# Interface substitutions in a minibinder against Candida albicans GPX3

The binder covered a surface made almost entirely of loops on GPX3, the glutathione peroxidase-like peroxiredoxin of Candida albicans. These loops presented aromatic and aliphatic side chains among polar residues and exposed backbone groups.

Target sequence: MGNELLSTARIYTFKIPDAYNNVIDFDQFKNKVILIVNVASLCGFTPQYKELQLLYEKYHERGLEILGFPCNQFGNQEPLQEEEIVESCRRNFGVSFPIMKKTKVNIDCDGHESELYKYLKSEKPGEVGFKGVRWNFEKFIVNRKGEVVARFNSLITPLQLEGFIEQLLSE

Starting binder, 65 residues in three helices: DEDLLEYAIRKEFMRRIEAELAERGLTFQEHERSLGPEERRRFNEEMHRRFDREYREIVEELRRQ

The two are predicted to dock like this:
Amino acid sequence: MGNELLSTARIYTFKIPDAYNNVIDFDQFKNKVILIVNVASLCGFTPQYKELQLLYEKYHERGLEILGFPCNQFGNQEPLQEEEIVESCRRNFGVSFPIMKKTKVNIDCDGHESELYKYLKSEKPGEVGFKGVRWNFEKFIVNRKGEVVARFNSLITPLQLEGFIEQLLSE
Amino acid sequence: DEDLLEYAIRKEFMRRIEAELAERGLTFQEHERSLGPEERRRFNEEMHRRFDREYREIVEELRRQ
Repeated sequence: MGNELLSTARIYTFKIPDAYNNVIDFDQFKNKVILIVNVASLCGFTPQYKELQLLYEKYHERGLEILGFPCNQFGNQEPLQEEEIVESCRRNFGVSFPIMKKTKVNIDCDGHESELYKYLKSEKPGEVGFKGVRWNFEKFIVNRKGEVVARFNSLITPLQLEGFIEQLLSE
Repeated sequence: DEDLLEYAIRKEFMRRIEAELAERGLTFQEHERSLGPEERRRFNEEMHRRFDREYREIVEELRRQ
């Protein structure tokens, strides 16, 4: 079936700090389904945090990981510092999944962009030729083999993804 | 290149929003803070839908410049 080097997915090579500067080694997510979402504390979509938490509570023990990436690139809706971001989402929505360090999900004026998001977008470039993340609460899903298998815009709520997540968890 | 175009498209989109709000005497932040939770959700839904509606026009405008 090929050796481990041939089966090692690019996603597992990332090492990214969480909101407390603890490095999260994505190698730990082998054989998990990963839901990656860019988030913002002041966005009108913040009720989606509650739905994400419901998915996390239901499916984490079955292999679902959720990673929230705070991002200030859409309407400046994430002005808080990382500790305040974590406190806010935990207090207001009960979030217990990892909140990552604040991230540039699209290239900025200085040319900076998350290597993870560059990779995710290259695997799922979107529908209409604009590859960039469009707004807060866009979702990428990685299957148990480390393949980026889906991208959903901000309007698709986390609970609408439940059936798809169940399918990927059963694979 | 495509990265610079992507950045310029996002910048022009936000400029359009900010200009409209400024005609009403508001910044983006002032408008957002004035909204209750449901209105903020609808505002952000409109931001997403509006980007999809205006994307191609913005690209054409930037290329003419």

All structures and binding outcomes were computed, and no affinity measurement supports them. At each step, a script chose one or more substitutions and applied them to the running best.

## 1. R49F

The binder carrying R49F matched the starting design in predicted binding, and the substitution was not retained. In helix 3, both arginine and phenylalanine lay against target L155. The aliphatic stem of arginine may already have supplied what this leucine needed, leaving little for a ring to add.

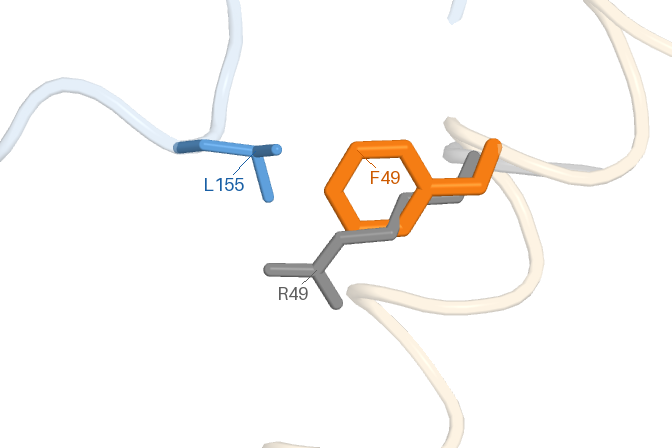
R49F beside target L155, with the old side chain in gray, the new one in orange and the target in blue. Here and below, any dashes link polar atoms that lie close in one sampled model; the description keeps to bonds found in a majority of the models.

## 2. M14F/R40V

According to the prediction, M14F/R40V made the binder worse at holding the target, and the pair was discarded. In helix 1, F14 kept methionine's contact with target W135 and also reached F74. In helix 3, V40 rested on target G44, as arginine had. Elsewhere, binder I9, F28 and R41 lost their respective contacts with target F130, G75 and F45. A rigid ring or a β-branched valine may have disturbed the seating of the helices, although neither was tested alone.

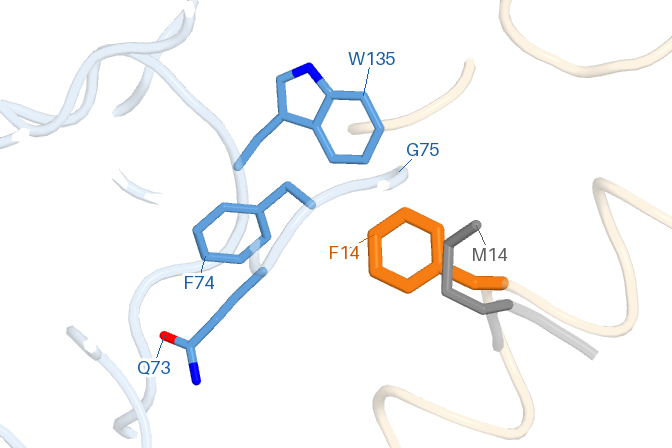
M14F with target Q73, F74, G75 and W135.

## 3. R49W/F51Q

Adding R49W/F51Q was predicted to leave binding about the same, so the starting design remained the running best. W49 preserved the contact with target L155. Nearby in helix 3, F51 had packed against target F130 and R134, whereas Q51 left F130, stayed against R134 and hydrogen-bonded to its backbone. Binder E6 gained a hydrogen bond to the backbone of target G132. New polar contacts may have offset the lost aromatic packing.

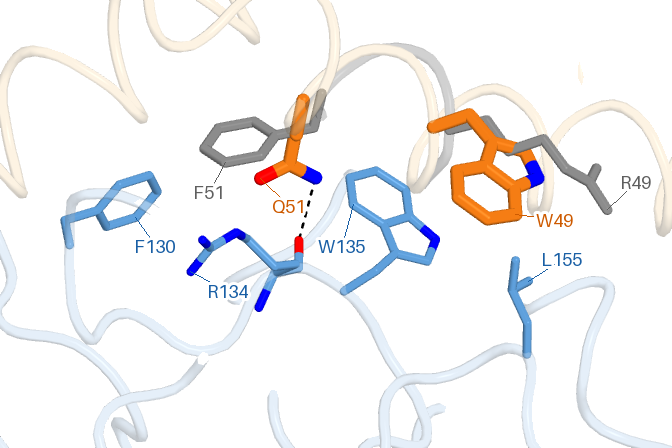
R49W/F51Q with target F130, R134, W135 and L155.

## 4. R10W/E32M/H48F

Relative to the running best, R10W/E32M/H48F was predicted to bind slightly better, and all three substitutions were carried forward. In helix 1, R10 had touched target N106 and F130 and hydrogen-bonded to the I107 backbone, whereas W10 lay against target F74. In helix 2, M32 gave up glutamate's hydrogen bond to target Q77 and only grazed that residue and L42, C43 and G44. In helix 3, F48 took over histidine's contacts with target R134, N153 and L155.

Each replacement was less polar, which plausibly suited hydrophobic target residues such as F74 and L155. The small gain could not be assigned to any one of them.

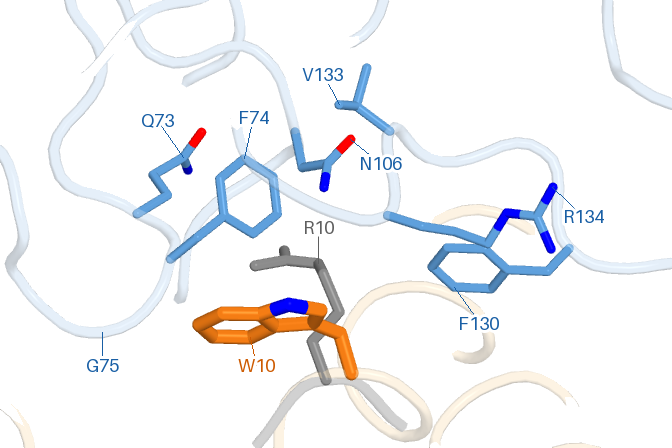
R10W among target residues including F74, N106 and F130.

## 5. W10R/N44G

The binder received W10R/N44G, and the computed outcome was a decline in binding, so neither substitution was kept. R10 left target F74 and recovered its earlier contacts with N106, I107 and F130. In helix 3, N44 had packed against target C43 and F45 and hydrogen-bonded to Q77 and W135, whereas glycine only brushed F45 and W135. The decline could have reflected the lost ring at position 10, glycine's lack of a side chain and low helix propensity, or both substitutions together.

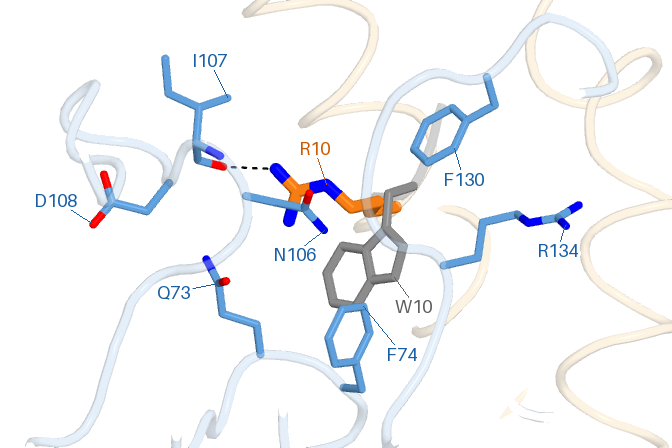
W10R among target residues including F74, N106, I107 and F130.

## 6. N44S

The N44S variant bound better in the prediction and became the running best. Serine gave up asparagine's hydrogen bonds to target Q77 and W135 and its contact with C43. It instead sat against target G44, hydrogen-bonded to that residue's backbone and kept the F45 contact. In helix 2, binder Q29 and R33 gained contacts with target L42, and binder M32 with target C43.

Because this substitution came alone, the gain belonged to it. A short polar side chain probably let the binder settle closer to this loop while still pairing with its backbone.

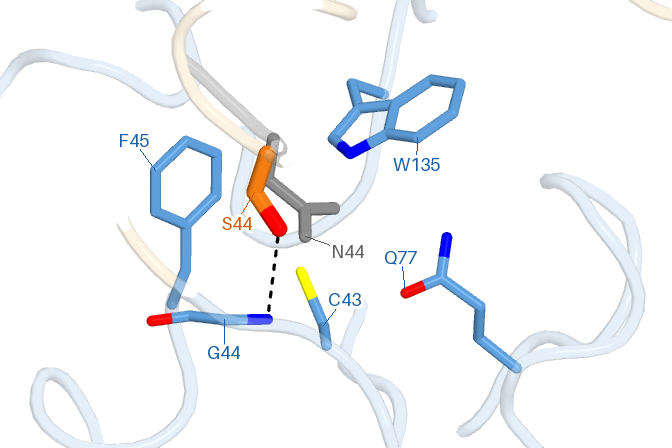
N44S with target C43, G44, F45, Q77 and W135.

## 7. Y7K/F48N

The binder carrying Y7K/F48N fell far short of the running best in predicted binding and was rejected. In helix 1, Y7 had covered target D108 and C109, but lysine reached only C109. Binder F48 had spanned target R134, N153, S154 and L155, whereas asparagine packed only against L155 and hydrogen-bonded to S154. Binder W10 also lost contact with target W135. The new hydrogen bond apparently could not replace the broad packing of the rings, although their separate contributions remained unknown.

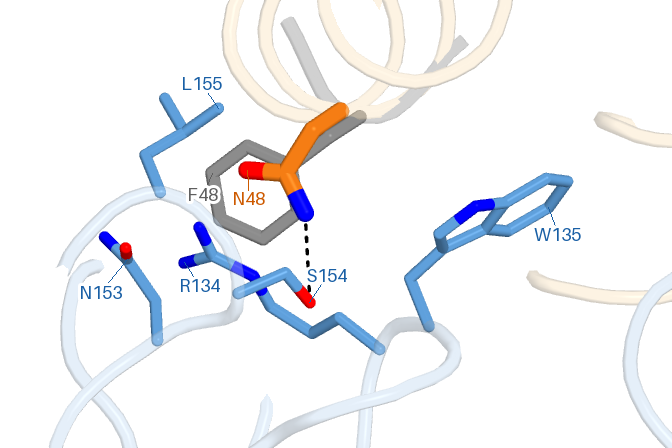
F48N with target R134, W135, N153, S154 and L155.

## 8. E2W/R41H/R49I

According to the prediction, E2W/R41H/R49I weakened the binder's hold on the target, and the running best was unchanged. Near the start of helix 1, W2 reached target K131, where glutamate had made no lasting contact. In helix 3, H41 lay more firmly on target G44 and F45 than arginine had, while I49 largely withdrew from target L155.

Binder D3 gained a salt bridge to target K131, but binder I9, W10 and Q29 lost their packing against target F130, W135 and N76, respectively. These losses may have outweighed the additions.

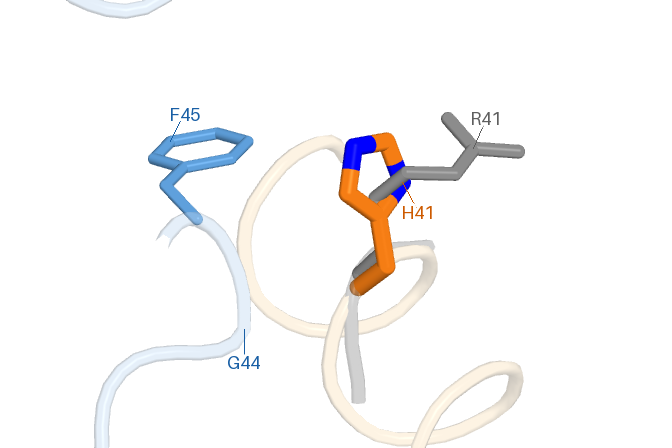
R41H with target G44 and F45.

## 9. W10F/R40F/E45R

Adding W10F/R40F/E45R was expected to make little difference to binding, and the set was not adopted. F10 retained tryptophan's contacts with target F74 and W135 but not Q73. In helix 3, F40 lay on target G44 and F45 rather than C43 and G44, while R45 kept target L155 and lost F45. The packing appeared to have been redistributed, and opposing effects may have cancelled.

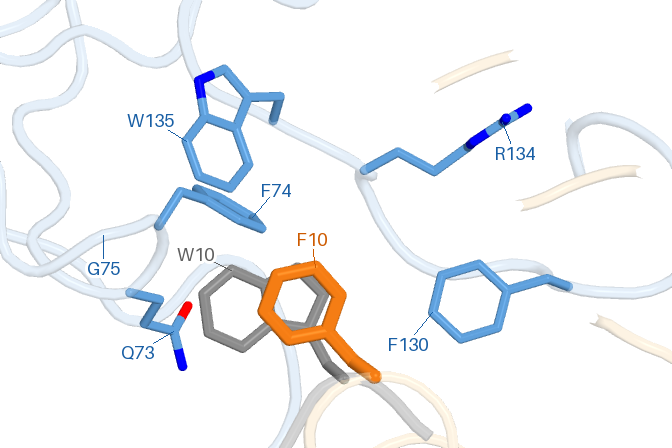
W10F among target residues including Q73, F74 and W135.

## 10. I9M/Q29T

Relative to the running best, I9M/Q29T was predicted to bind worse and was set aside. In helix 1, M9 touched target F130 as isoleucine had. In helix 2, Q29 had packed against target L42 and N76 and hydrogen-bonded to the N76 backbone, whereas T29 only skimmed L42, G75 and N76. Threonine was probably too short to bridge this gap, although a cost from I9M could not be excluded.

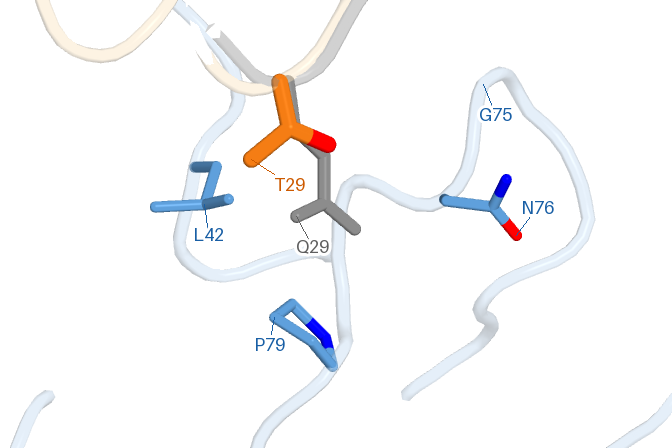
Q29T with target L42, G75, N76 and P79.

## 11. E2Q/W10F

The substitutions E2Q/W10F were made, and the computed outcome was an improvement in binding, so both were carried forward. Unlike glutamate, which had no stable partner, Q2 hydrogen-bonded to the backbone of target G129. F10 again kept target F74 and W135 and released Q73.

Glutamine can donate a hydrogen bond where a carboxylate cannot, and the smaller ring may have fitted the aromatic patch more easily. W10F had also appeared with different partners in step 9 without a net gain, so the credit could not be apportioned.

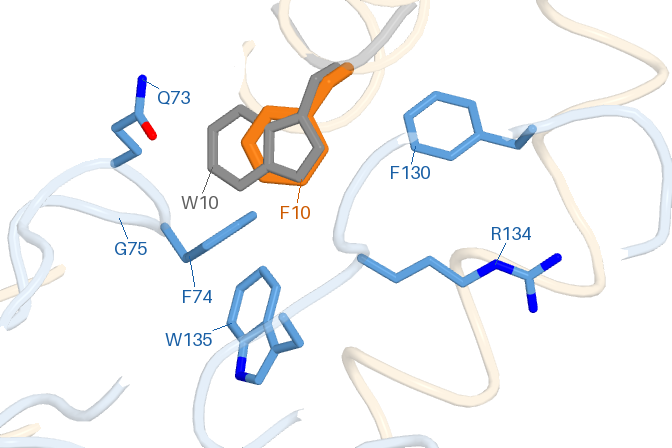
W10F beside target Q73, F74, G75, F130, R134 and W135.

## 12. R41T/Y55M

The R41T/Y55M variant showed neither gain nor loss in predicted binding and was not kept. T41 hydrogen-bonded to the backbone of target G44, which arginine had scarcely reached. Farther along helix 3, M55 exchanged tyrosine's hydrogen bond to the target V128 backbone for packing against F130. The changes may have balanced, or each may have mattered little.

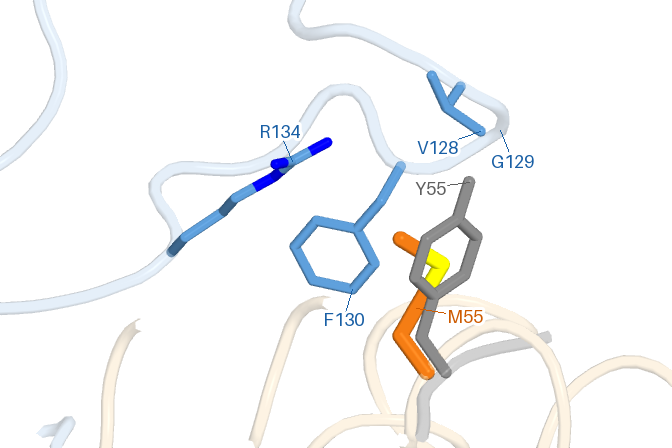
Y55M with target V128, G129, F130 and R134.

## 13. F10W/Q29E

Adding F10W/Q29E was predicted to make binding weaker, and the pair was dropped. W10 kept target F74 and W135 and added a hydrogen bond to the Q73 backbone. E29 retained target L42 but lost glutamine's packing against N76 and P79 and its bond to the N76 backbone. Together with step 10, this suggested that position 29 needed both reach and a hydrogen-bond donor. The return to tryptophan may also have contributed.

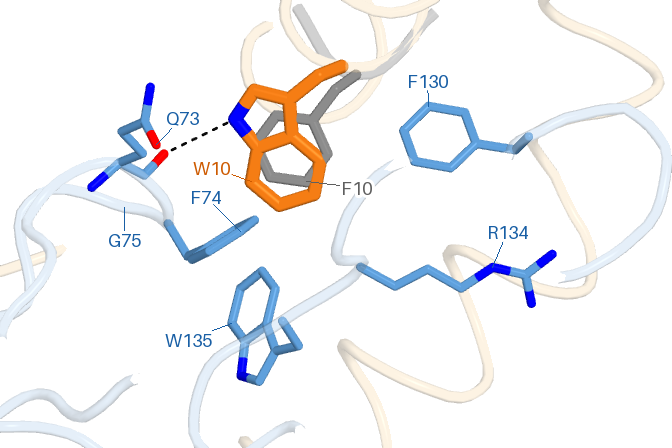
F10W among target residues including Q73, F74 and W135.

## 14. E45K

Relative to the running best, E45K was predicted to bind about the same, and glutamate was retained. Both side chains lay against target F45 and L155. Tolerance of the charge reversal suggested that this helix 3 position contributed through its aliphatic stem rather than its terminal group.

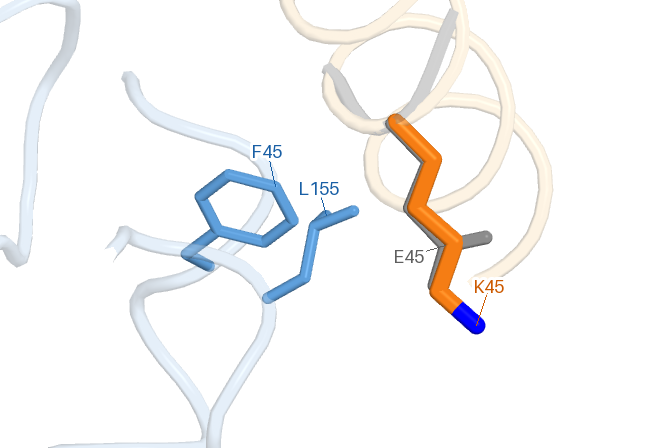
E45K with target F45 and L155.

## 15. R40L/Y55W

The binder received R40L/Y55W, and the computed outcome was a slight improvement in binding, making this variant the running best. L40 touched target C43 and G44, where arginine had touched only G44. W55 gave up tyrosine's hydrogen bond to the target V128 backbone and spread across E127, G129 and F130.

Binder D3 and R56 gained salt bridges to target K131 and E127, respectively. Binder Q29 gained a bond to the target G75 backbone but left L42, and binder F28 lost contact with target Q77 and W135. Broader packing along helix 3 may have narrowly outweighed these losses, although the substitutions were not tested separately.

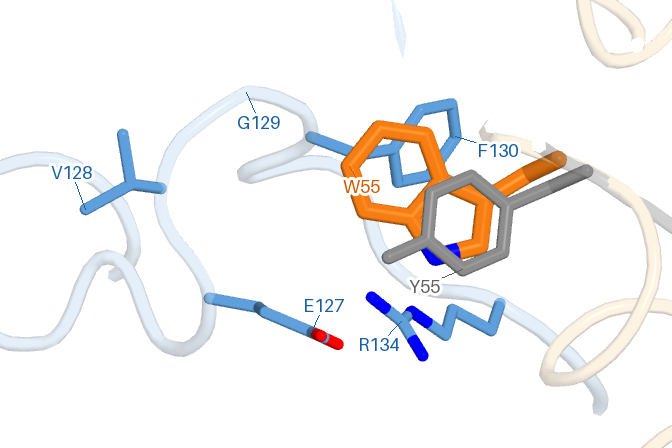
Y55W with target E127, V128, G129, F130 and R134.

## Final design and target preferences

The best design was that of step 15, which differed from the start by E2Q/R10F/E32M/R40L/N44S/H48F/Y55W. It was predicted to bind far better than the starting binder, and its interface was modelled with confidence.

Final sequence: DQDLLEYAIFKEFMRRIEAELAERGLTFQEHMRSLGPEELRRFSEEMFRRFDREWREIVEELRRQ

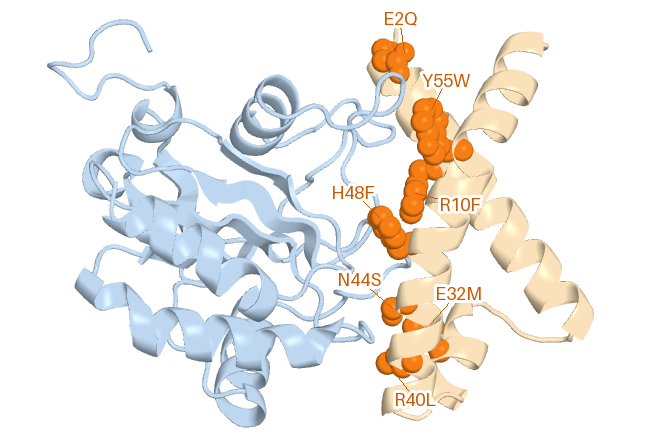
The whole final complex, with the target in pale blue, the binder in pale orange and side chains that differ from the start as orange spheres.

The predictions favored aromatic side chains across the target's loops. Binder F10 met target F74 and W135, binder F48 covered target R134, N153 and L155, and binder W55 lay on target E127, G129 and F130. Binder Y7 rested on target D108 and C109, while the nonpolar binder residues M32 and L40 added packing near target Q77 and C43. All of these preferences were inferred from combined substitutions.

The predictions also favored neutral polar side chains of the right length to meet exposed target backbone. The clearest case was serine at binder position 44, paired with target G44. Glutamines at binder positions 2 and 29, paired with target G129 and with G75 or N76, had less direct support. Binder position 45 tolerated charge reversal, and position 49 accepted aromatic rings without benefit.

The predictions disfavored variants that replaced the rings at binder positions 7 and 48 with polar residues, shortened or acidified Q29, or placed glycine at 44 alongside arginine at 10. M14F/R40V and E2W/R41H/R49I further suggested avoiding new contacts that come at the expense of established packing.